Client: How does a nanobody grip a surface where hydrophobic side chains lie among acidic and basic ones? That is the problem at this site on bacterial 6-carboxy-5,6,7,8-tetrahydropterin synthase.

The target is: MYISTKRFTGYPCTHRQWRDEGHCRFVHGYSREFSFWFKAKTLDEKGWVMDFGGFKEFKTFLDDTFDHTFLANADDPELPLFEEMHKKGIVKLRVLESVGMEGTSKFLHQKMNEYLDKKTGGRVYCFRVETRENEKNSGLYEEDKSGFSAV

The starting nanobody is: EVQLVESGGGVVQPGGSLRLSCAASGFTLSKYIMYWYRQAAGIERELIASITKSGSTSYVDSVKGRFTISRDNSENTMYLQMNSLRAEDTGLYYCARPEDPDIVIFDRGAYWGQGTLVTVSS

Folding the sequences together gives this model.
Amino acid sequence: MYISTKRFTGYPCTHRQWRDEGHCRFVHGYSREFSFWFKAKTLDEKGWVMDFGGFKEFKTFLDDTFDHTFLANADDPELPLFEEMHKKGIVKLRVLESVGMEGTSKFLHQKMNEYLDKKTGGRVYCFRVETRENEKNSGLYEEDKSGFSAV
Amino acid sequence: EVQLVESGGGVVQPGGSLRLSCAASGFTLSKYIMYWYRQAAGIERELIASITKSGSTSYVDSVKGRFTISRDNSENTMYLQMNSLRAEDTGLYYCARPEDPDIVIFDRGAYWGQGTLVTVSS
């Protein structure tokens, strides 16, 4: 089993944990970083798990979602206000099921594997994602999948 | 083909109730964050209720406590139960599905139904 990694950096975005009774209920921001761990049973013709130049479309998705955006929970009671702010050009709104580091890692795990299924026909699997909010803290999602077949 | 069909609108007296339906085809409704919007004459569409994939719900203040969003996954249908209706609730009601199942980007493609008209008058 071969393993490789890819890291994407420089995603300044804001969010809030609207259910938090402390300071995380306020809108605040980080320059988020995303790390991905890939595994494959076989290497490609160039001896790689995956050509890292092959993440161009995925980087475009990350840019669209996390670059200068405001991330709001899909159940945030203030969504009508945030949509108005978006229409007025005050925020670049993105609505997600989860906006915290751990939930973002699970979301990106799903999106990366959808991308890898298209790009590699199932030869490459992403088993771990890390979303780092700053130098001290991150959240991870990890799911190993035996029986995942490459054709 | 993705389709959304709203129904259940009509004329009702103040204080009355209506139940709107949003029948979905071409996709599995429970795999998407889903919305109800309304549009009164001369006003832009207003987001009024949402339901997440996990079933969490959110409401704009003007309808909170009176409207309930729900879904029936076996029927692939979303509902809006509207109680204690007021004249200001009059308008065209739309259900909406975002382009992506996991992220909503307002103003970037969504699937809408044709709307169902609710008129609250004495």
């Amino acid at each position: 089993m071969y393993i490789s990694t890819k890291r994407f950096t420089g995603y300044p975005c804001t969010h809030r944990q609207w259910r938090d009774e402390g300071h995380c209920r306020f809108v605040h921001g980080y320059s988020r970083e995303f790390s991905f761990w890939f595994k494959a049973k076989t290497l490609d013709e160039k001896g790689w798990v995956m050509d890292f130049g092959g993440f161009k479309e995925f980087k475009t998705f990350l840019d669209d979602t996390f670059d200068h955006t405001f991330l709001a929970n899909a159940d945030d009671p203030e969504l009508p206000l945030f949509e108005e702010m978006h229409k007025k050009g005050i925020v670049k709104l993105r609505v997600l099921e989860s906006v915290g580091m751990e939930g973002t890692s699970k979301f990106l795990h799903q999106k990366m594997n959808e991308y890898l299924d298209k790009k590699t026909g199932g030869r490459v699997y992403c088993f771990r994602v890390e979303t780092r909010e700053n130098e001290k803290n991150s959240g991870l999602y990890e799911e190993d999948k035996s029986g995942f077949s490459a054709v | 083909e993705v389709q959304l069909v709203e129904s259940g609108g009509g004329v009702v007296q103040p204080g009355g109730s209506l139940r709107l339906s949003c029948a979905a085809s071409g996709f599995t409704l429970s795999k998407y964050i889903m919305y109800w919007y309304r549009q009164a004459a001369g006003i832009e569409r207003e987001l009024i209720a949402s339901i997440t994939k996990s079933g969490s719900t959110s409401y704009v203040d003007s309808v909170k406590g009176r409207f309930t969003i729900s879904r029936d996954n076996s029927e692939n249908t979303m509902y809006l139960q509207m109680n204690s209706l007021r004249a200001e609730d009059t308008g065209l009601y739309y259900c909406a599905r975002p382009e992506d199942p996991d992220i909503v980007i307002f103003d970037r493609g969504a699937y809408w139904g044709q709307g169902t008209l609710v008129t609250v008058s004495s």

Consultant: It has to cover nonpolar patches while accommodating the charges around them. Every structure and binding outcome discussed here is computed, not measured. Numbering runs sequentially along each chain, without an antibody scheme.

Client: What does the substitution D102L do in CDR3?

Consultant: It is predicted to bind better and becomes the current lead. The aspartate hydrogen-bonds to target Gln110 and forms a salt bridge with Lys111, but lies against Phe107 and near negatively charged Glu114. Leucine gives up those polar bonds and rests against Phe107, Gln110 and Lys111, while binder Ile103 also reaches Phe107. Nonpolar contact and relief from repulsion probably outweigh the lost bonds.

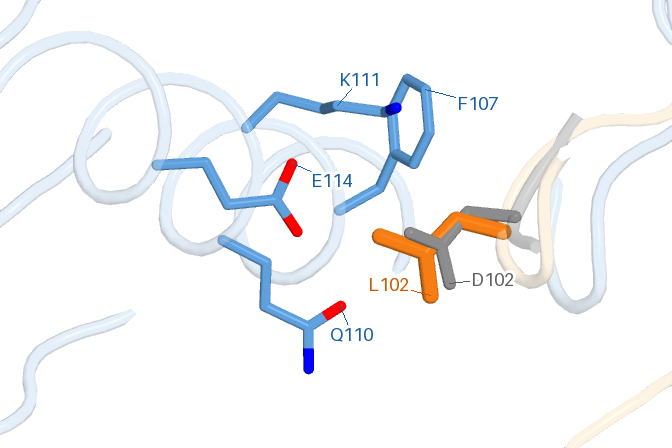
D102L beside target Phe107, Gln110, Lys111 and Glu114, with the old side chain gray, the new one orange and target residues blue. These views use one predicted model apiece and draw its polar contacts as dashes; the description keeps to bonds found in a majority of the models.

Client: And L29I+I33L+K53R, in CDR1 and CDR2?

Consultant: Predicted affinity is much higher, so all three carry forward. Binder position 29 makes no stable contact either way, and position 33 keeps touching target Ala74. Arginine adds a salt bridge to target Glu97, which lysine only leans against. That plausibly helps, but the step does not isolate it, and contacts shift elsewhere, including a lost salt bridge to target Lys87.

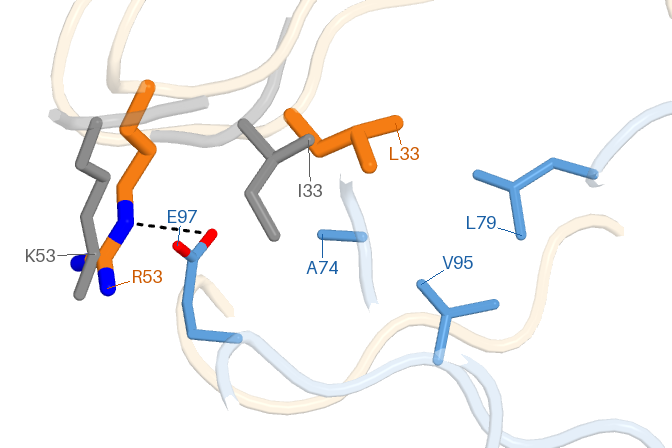
I33L+K53R with target Ala74, Leu79, Val95 and Glu97.

Client: How does S58A+I103V+F106Y fare?

Consultant: It is predicted to bind much worse than the current lead. In CDR2, Ala58 loses serine's contact with target Pro77. In CDR3, the shorter Val103 keeps target Leu96 and Phe107 but loses Thr65 and Arg94, while Tyr106 exchanges target Leu79 and Val95 for His86. Poorer packing may explain the decline, despite a new salt bridge from binder Asp107 to target Arg94.

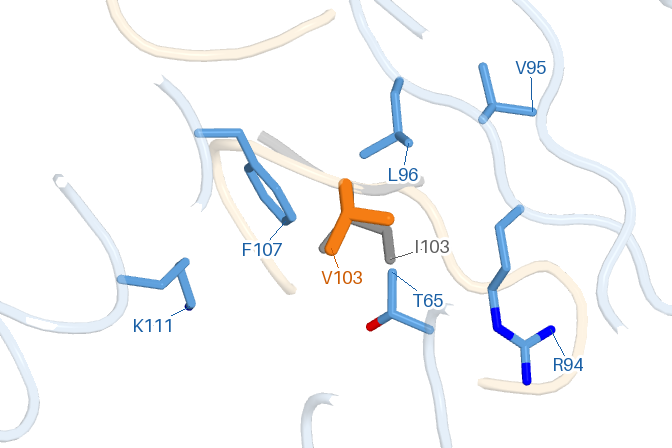
I103V among target Thr65, Arg94, Leu96 and Phe107.

Client: What about I103M+F106V?

Consultant: Predicted affinity is far lower. Methionine touches the same target residues as isoleucine, whereas valine, like tyrosine before it, loses target Leu79 and Val95 and picks up His86. This suggests that phenylalanine fits that nonpolar patch particularly well, though methionine may share the blame.

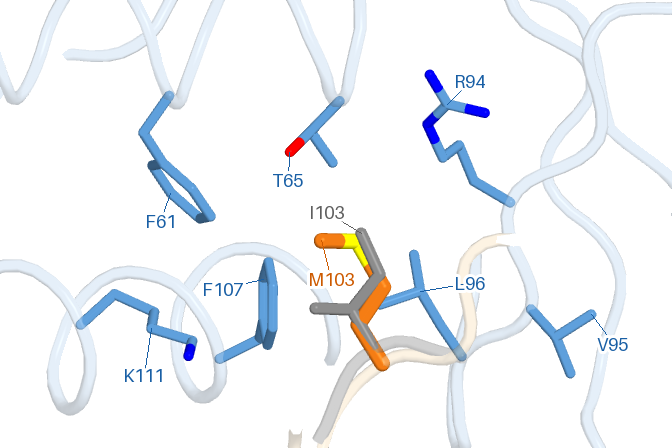
I103M with target Thr65, Arg94, Leu96 and Phe107.

Client: What comes of L33F+Y59H+I103D?

Consultant: That variant is predicted to bind much worse, and its placement is too uncertain to read contacts. In the current lead, Leu33 meets target Ala74, Tyr59 only grazes the target, and Ile103 lies against target Leu96 and Phe107. Burying a charge beside those hydrophobic residues could be costly, but it is one of three changes.

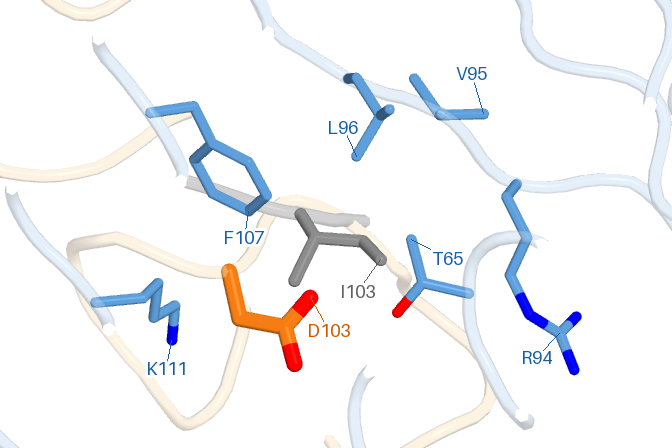
I103D alongside target Thr65, Arg94, Leu96 and Phe107.

Client: And D100E+I103M+V104Y, all in CDR3?

Consultant: Here predicted affinity is much lower. Binder Glu100 keeps the salt bridge to target Lys111, and Tyr104 keeps the backbone hydrogen bond to target Val95. Met103, however, now loses target Arg94 and Phe107, and binder Leu102 loses target Gln110. The loop may sit less snugly even with those polar links intact.

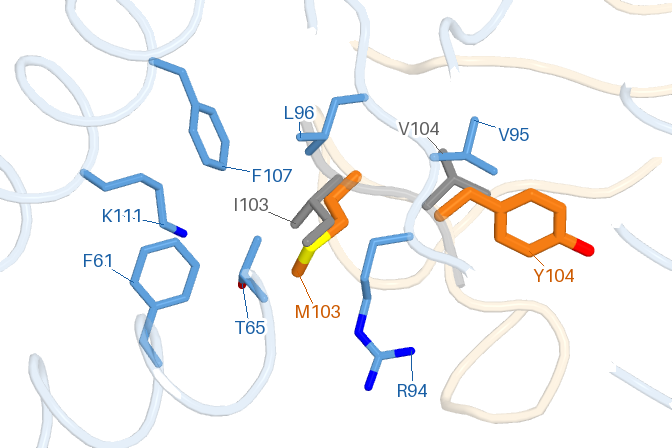
I103M+V104Y with target Arg94, Val95, Leu96 and Phe107.

Client: What happens with S56M+R108L?

Consultant: The pair is predicted to bind far worse. CDR2 position 56 only brushes the target with either side chain. In CDR3, Arg108 forms a salt bridge with target Asp64, while leucine finds no lasting partner. Losing that bridge seems the likelier cause, even though arginine sits near the target's positively charged Arg94.

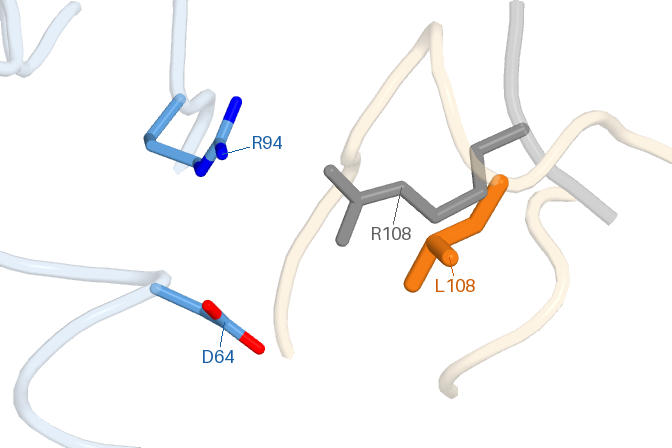
R108L with target Asp64 and Arg94.

Client: How about L102Y+I105T+R108E?

Consultant: Predicted affinity is much lower, with no reliable bound arrangement. The step replaces the leucine on target Phe107, the isoleucine against target Arg94 and the arginine paired with target Asp64. Glutamate might repel Asp64, but that is an inference from the old contacts alone.

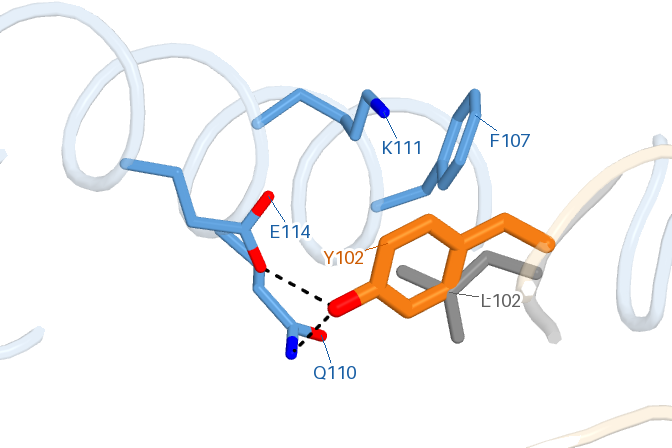
L102Y beside target Phe107, Gln110, Lys111 and Glu114.

Client: What does T52H+I103L do?

Consultant: This design is predicted to bind better and takes over as the current lead. In CDR2, His52 keeps threonine's contacts with target Ala74 and Asp75 and adds a hydrogen bond to Glu97. Binder Leu103 retains isoleucine's partners. In the framework, Lys64 gains a salt bridge to target Glu78, although Asp61 also nears that acid and Tyr37 loses its hydrogen bond to target Glu83. Histidine's longer polar reach may help, as may leucine's shape; the step cannot separate them.

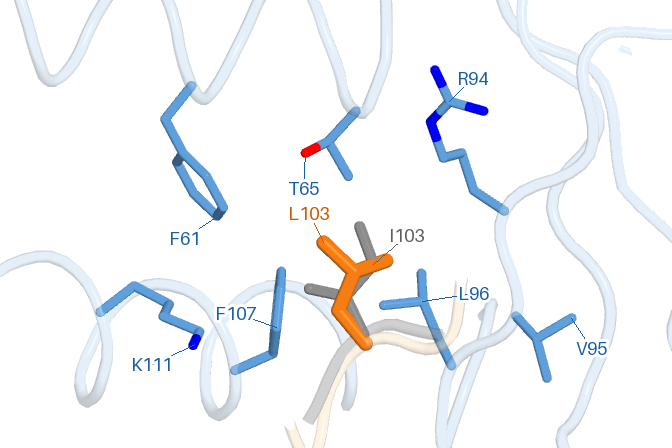
I103L among target Thr65, Arg94, Leu96 and Phe107.

Client: And S56T+P101A?

Consultant: Predicted affinity is essentially unchanged, so the current lead stays. Threonine rests on target Asp75 as serine does, and CDR3 position 101 hardly reaches target Glu97 in either form. Both positions appear to tolerate these modest changes.

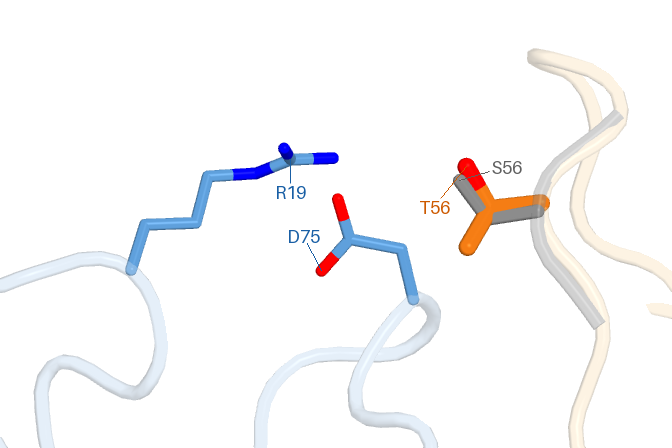
S56T near target Arg19 and Asp75.

Client: Where does T57I+D100E land?

Consultant: It is predicted to bind worse. CDR2 position 57 still skims target Pro77, and Glu100 preserves aspartate's salt bridge to target Lys111. Target Leu79 trades contact with binder Phe106 for binder Leu47, but the contacts offer no clear explanation.

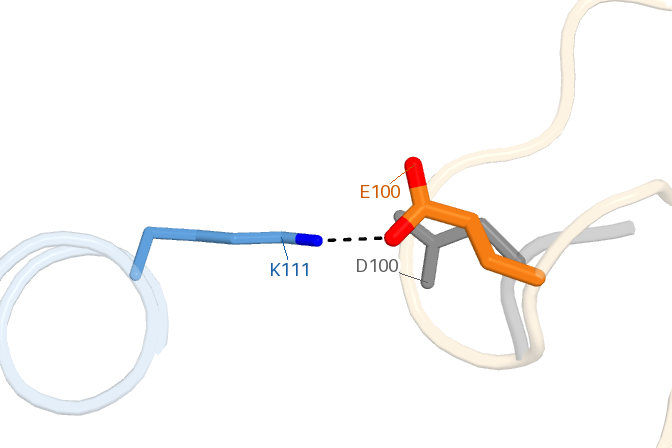
D100E with target Lys111.

Client: What about H52W+S58M+R108N?

Consultant: Predicted affinity is far lower. Tryptophan loses histidine's hydrogen bond to target Glu97 and its contact with Asp75. Methionine meets target Asp75 and Leu79 where serine meets Pro77 and Pro80, and asparagine drops the salt bridge to target Asp64. Added bulk in CDR2 apparently fails to make up for the missing polar bonds.

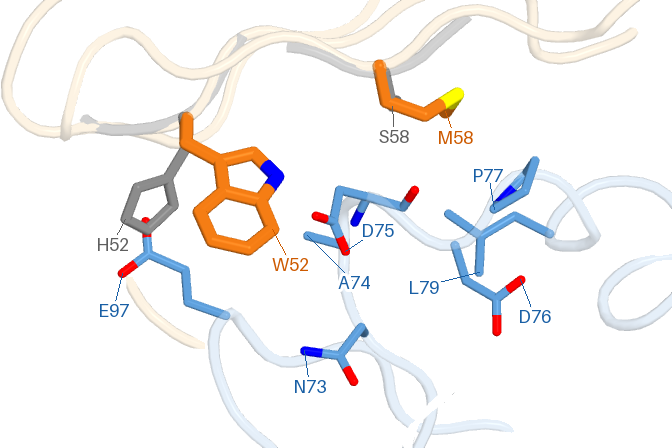
H52W+S58M near target Ala74, Asp75, Pro77, Leu79 and Glu97, with the old binder laid onto the new pose.

Client: How does L33P+R108P turn out?

Consultant: It is predicted to bind much worse. Neither proline holds a contact, so leucine's light touch around target Ala74 and arginine's bridge to target Asp64 both disappear. Other CDR3 contacts, with target Leu79, His86 and Gln110, go too. Proline restricts the backbone and lacks an amide hydrogen, so the disturbance may spread to its neighbors.

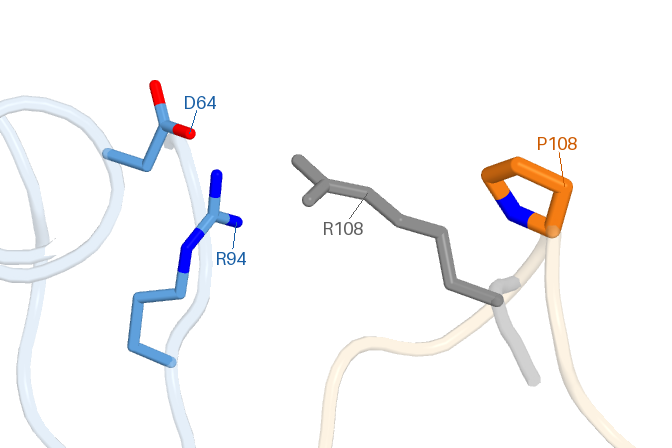
R108P with target Asp64 and Arg94.

Client: And L33D+R53G?

Consultant: Predicted affinity is much lower, and no dependable complex emerges. Glycine removes the side chain that pairs with target Glu97, while aspartate puts a charge where leucine borders the target's nonpolar Ala74, Leu79 and Val95. Either could hurt.

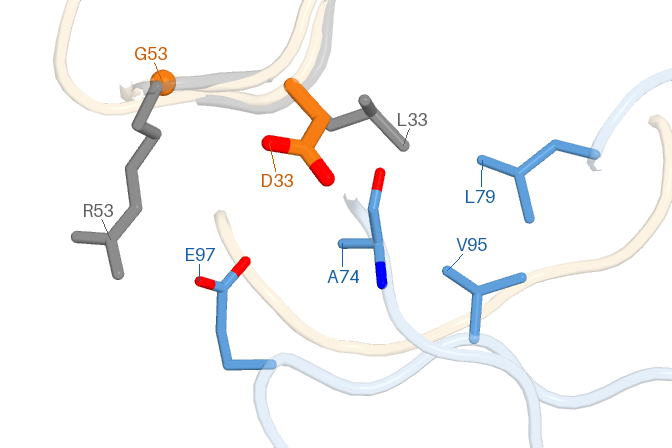
L33D+R53G near target Ala74, Leu79, Val95 and Glu97, with the variant laid onto the earlier design's pose.

Client: What does S56Y+L102G+L103I give?

Consultant: The variant is predicted to bind far worse, and its contacts cannot be assigned with confidence. Glycine removes the leucine covering target Phe107 and Gln110 and may loosen CDR3, while tyrosine might crowd target Asp75, where serine sits. Isoleucine at binder position 103 serves in earlier leads, so it seems a weaker suspect.

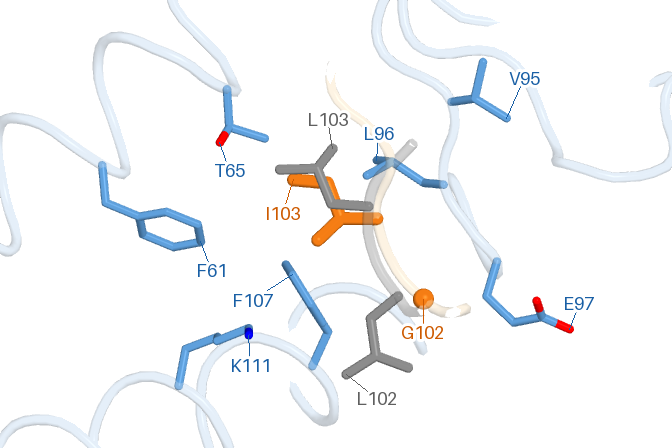
L102G+L103I with target Thr65, Leu96, Phe107 and Lys111.

Client: Which design comes out best overall?

Consultant: The one carrying L29I+I33L+T52H+K53R+D102L+I103L. It is predicted to bind much better than the start, with a confidently modelled interface.

Its sequence is: EVQLVESGGGVVQPGGSLRLSCAASGFTISKYLMYWYRQAAGIERELIASIHRSGSTSYVDSVKGRFTISRDNSENTMYLQMNSLRAEDTGLYYCARPEDPLLVIFDRGAYWGQGTLVTVSS

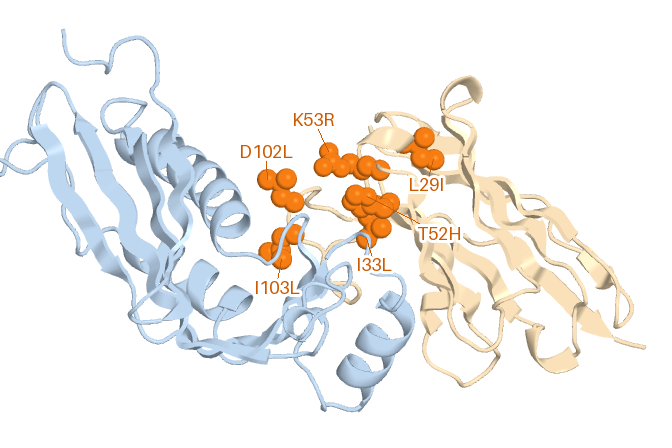
The whole final complex, with the target pale blue, the binder pale orange and side chains that differ from the start as orange spheres.

Client: So what does this target want from a binder?

Consultant: The predictions favor a hydrophobic CDR3 stretch: Leu102 on target Phe107, Leu103 against target Leu96 and Phe107, Val104 pairing backbones with target Val95, Ile105 along target Arg94, and Phe106 on target Leu79, Leu93 and Val95. Around it they favor complementary polar groups, with binder His52 and Arg53 engaging target Glu97, Asp100 meeting target Lys111, Asp107 bonding to target His86, and Arg108 pairing with target Asp64.

They disfavor designs that replace binder Arg108 or Phe106, put an acid at 33, 102 or 103, or introduce proline at 33 or glycine at 53 or 102. Only D102L is assessed alone, so the other preferences are inferences from combined substitutions and retained contacts.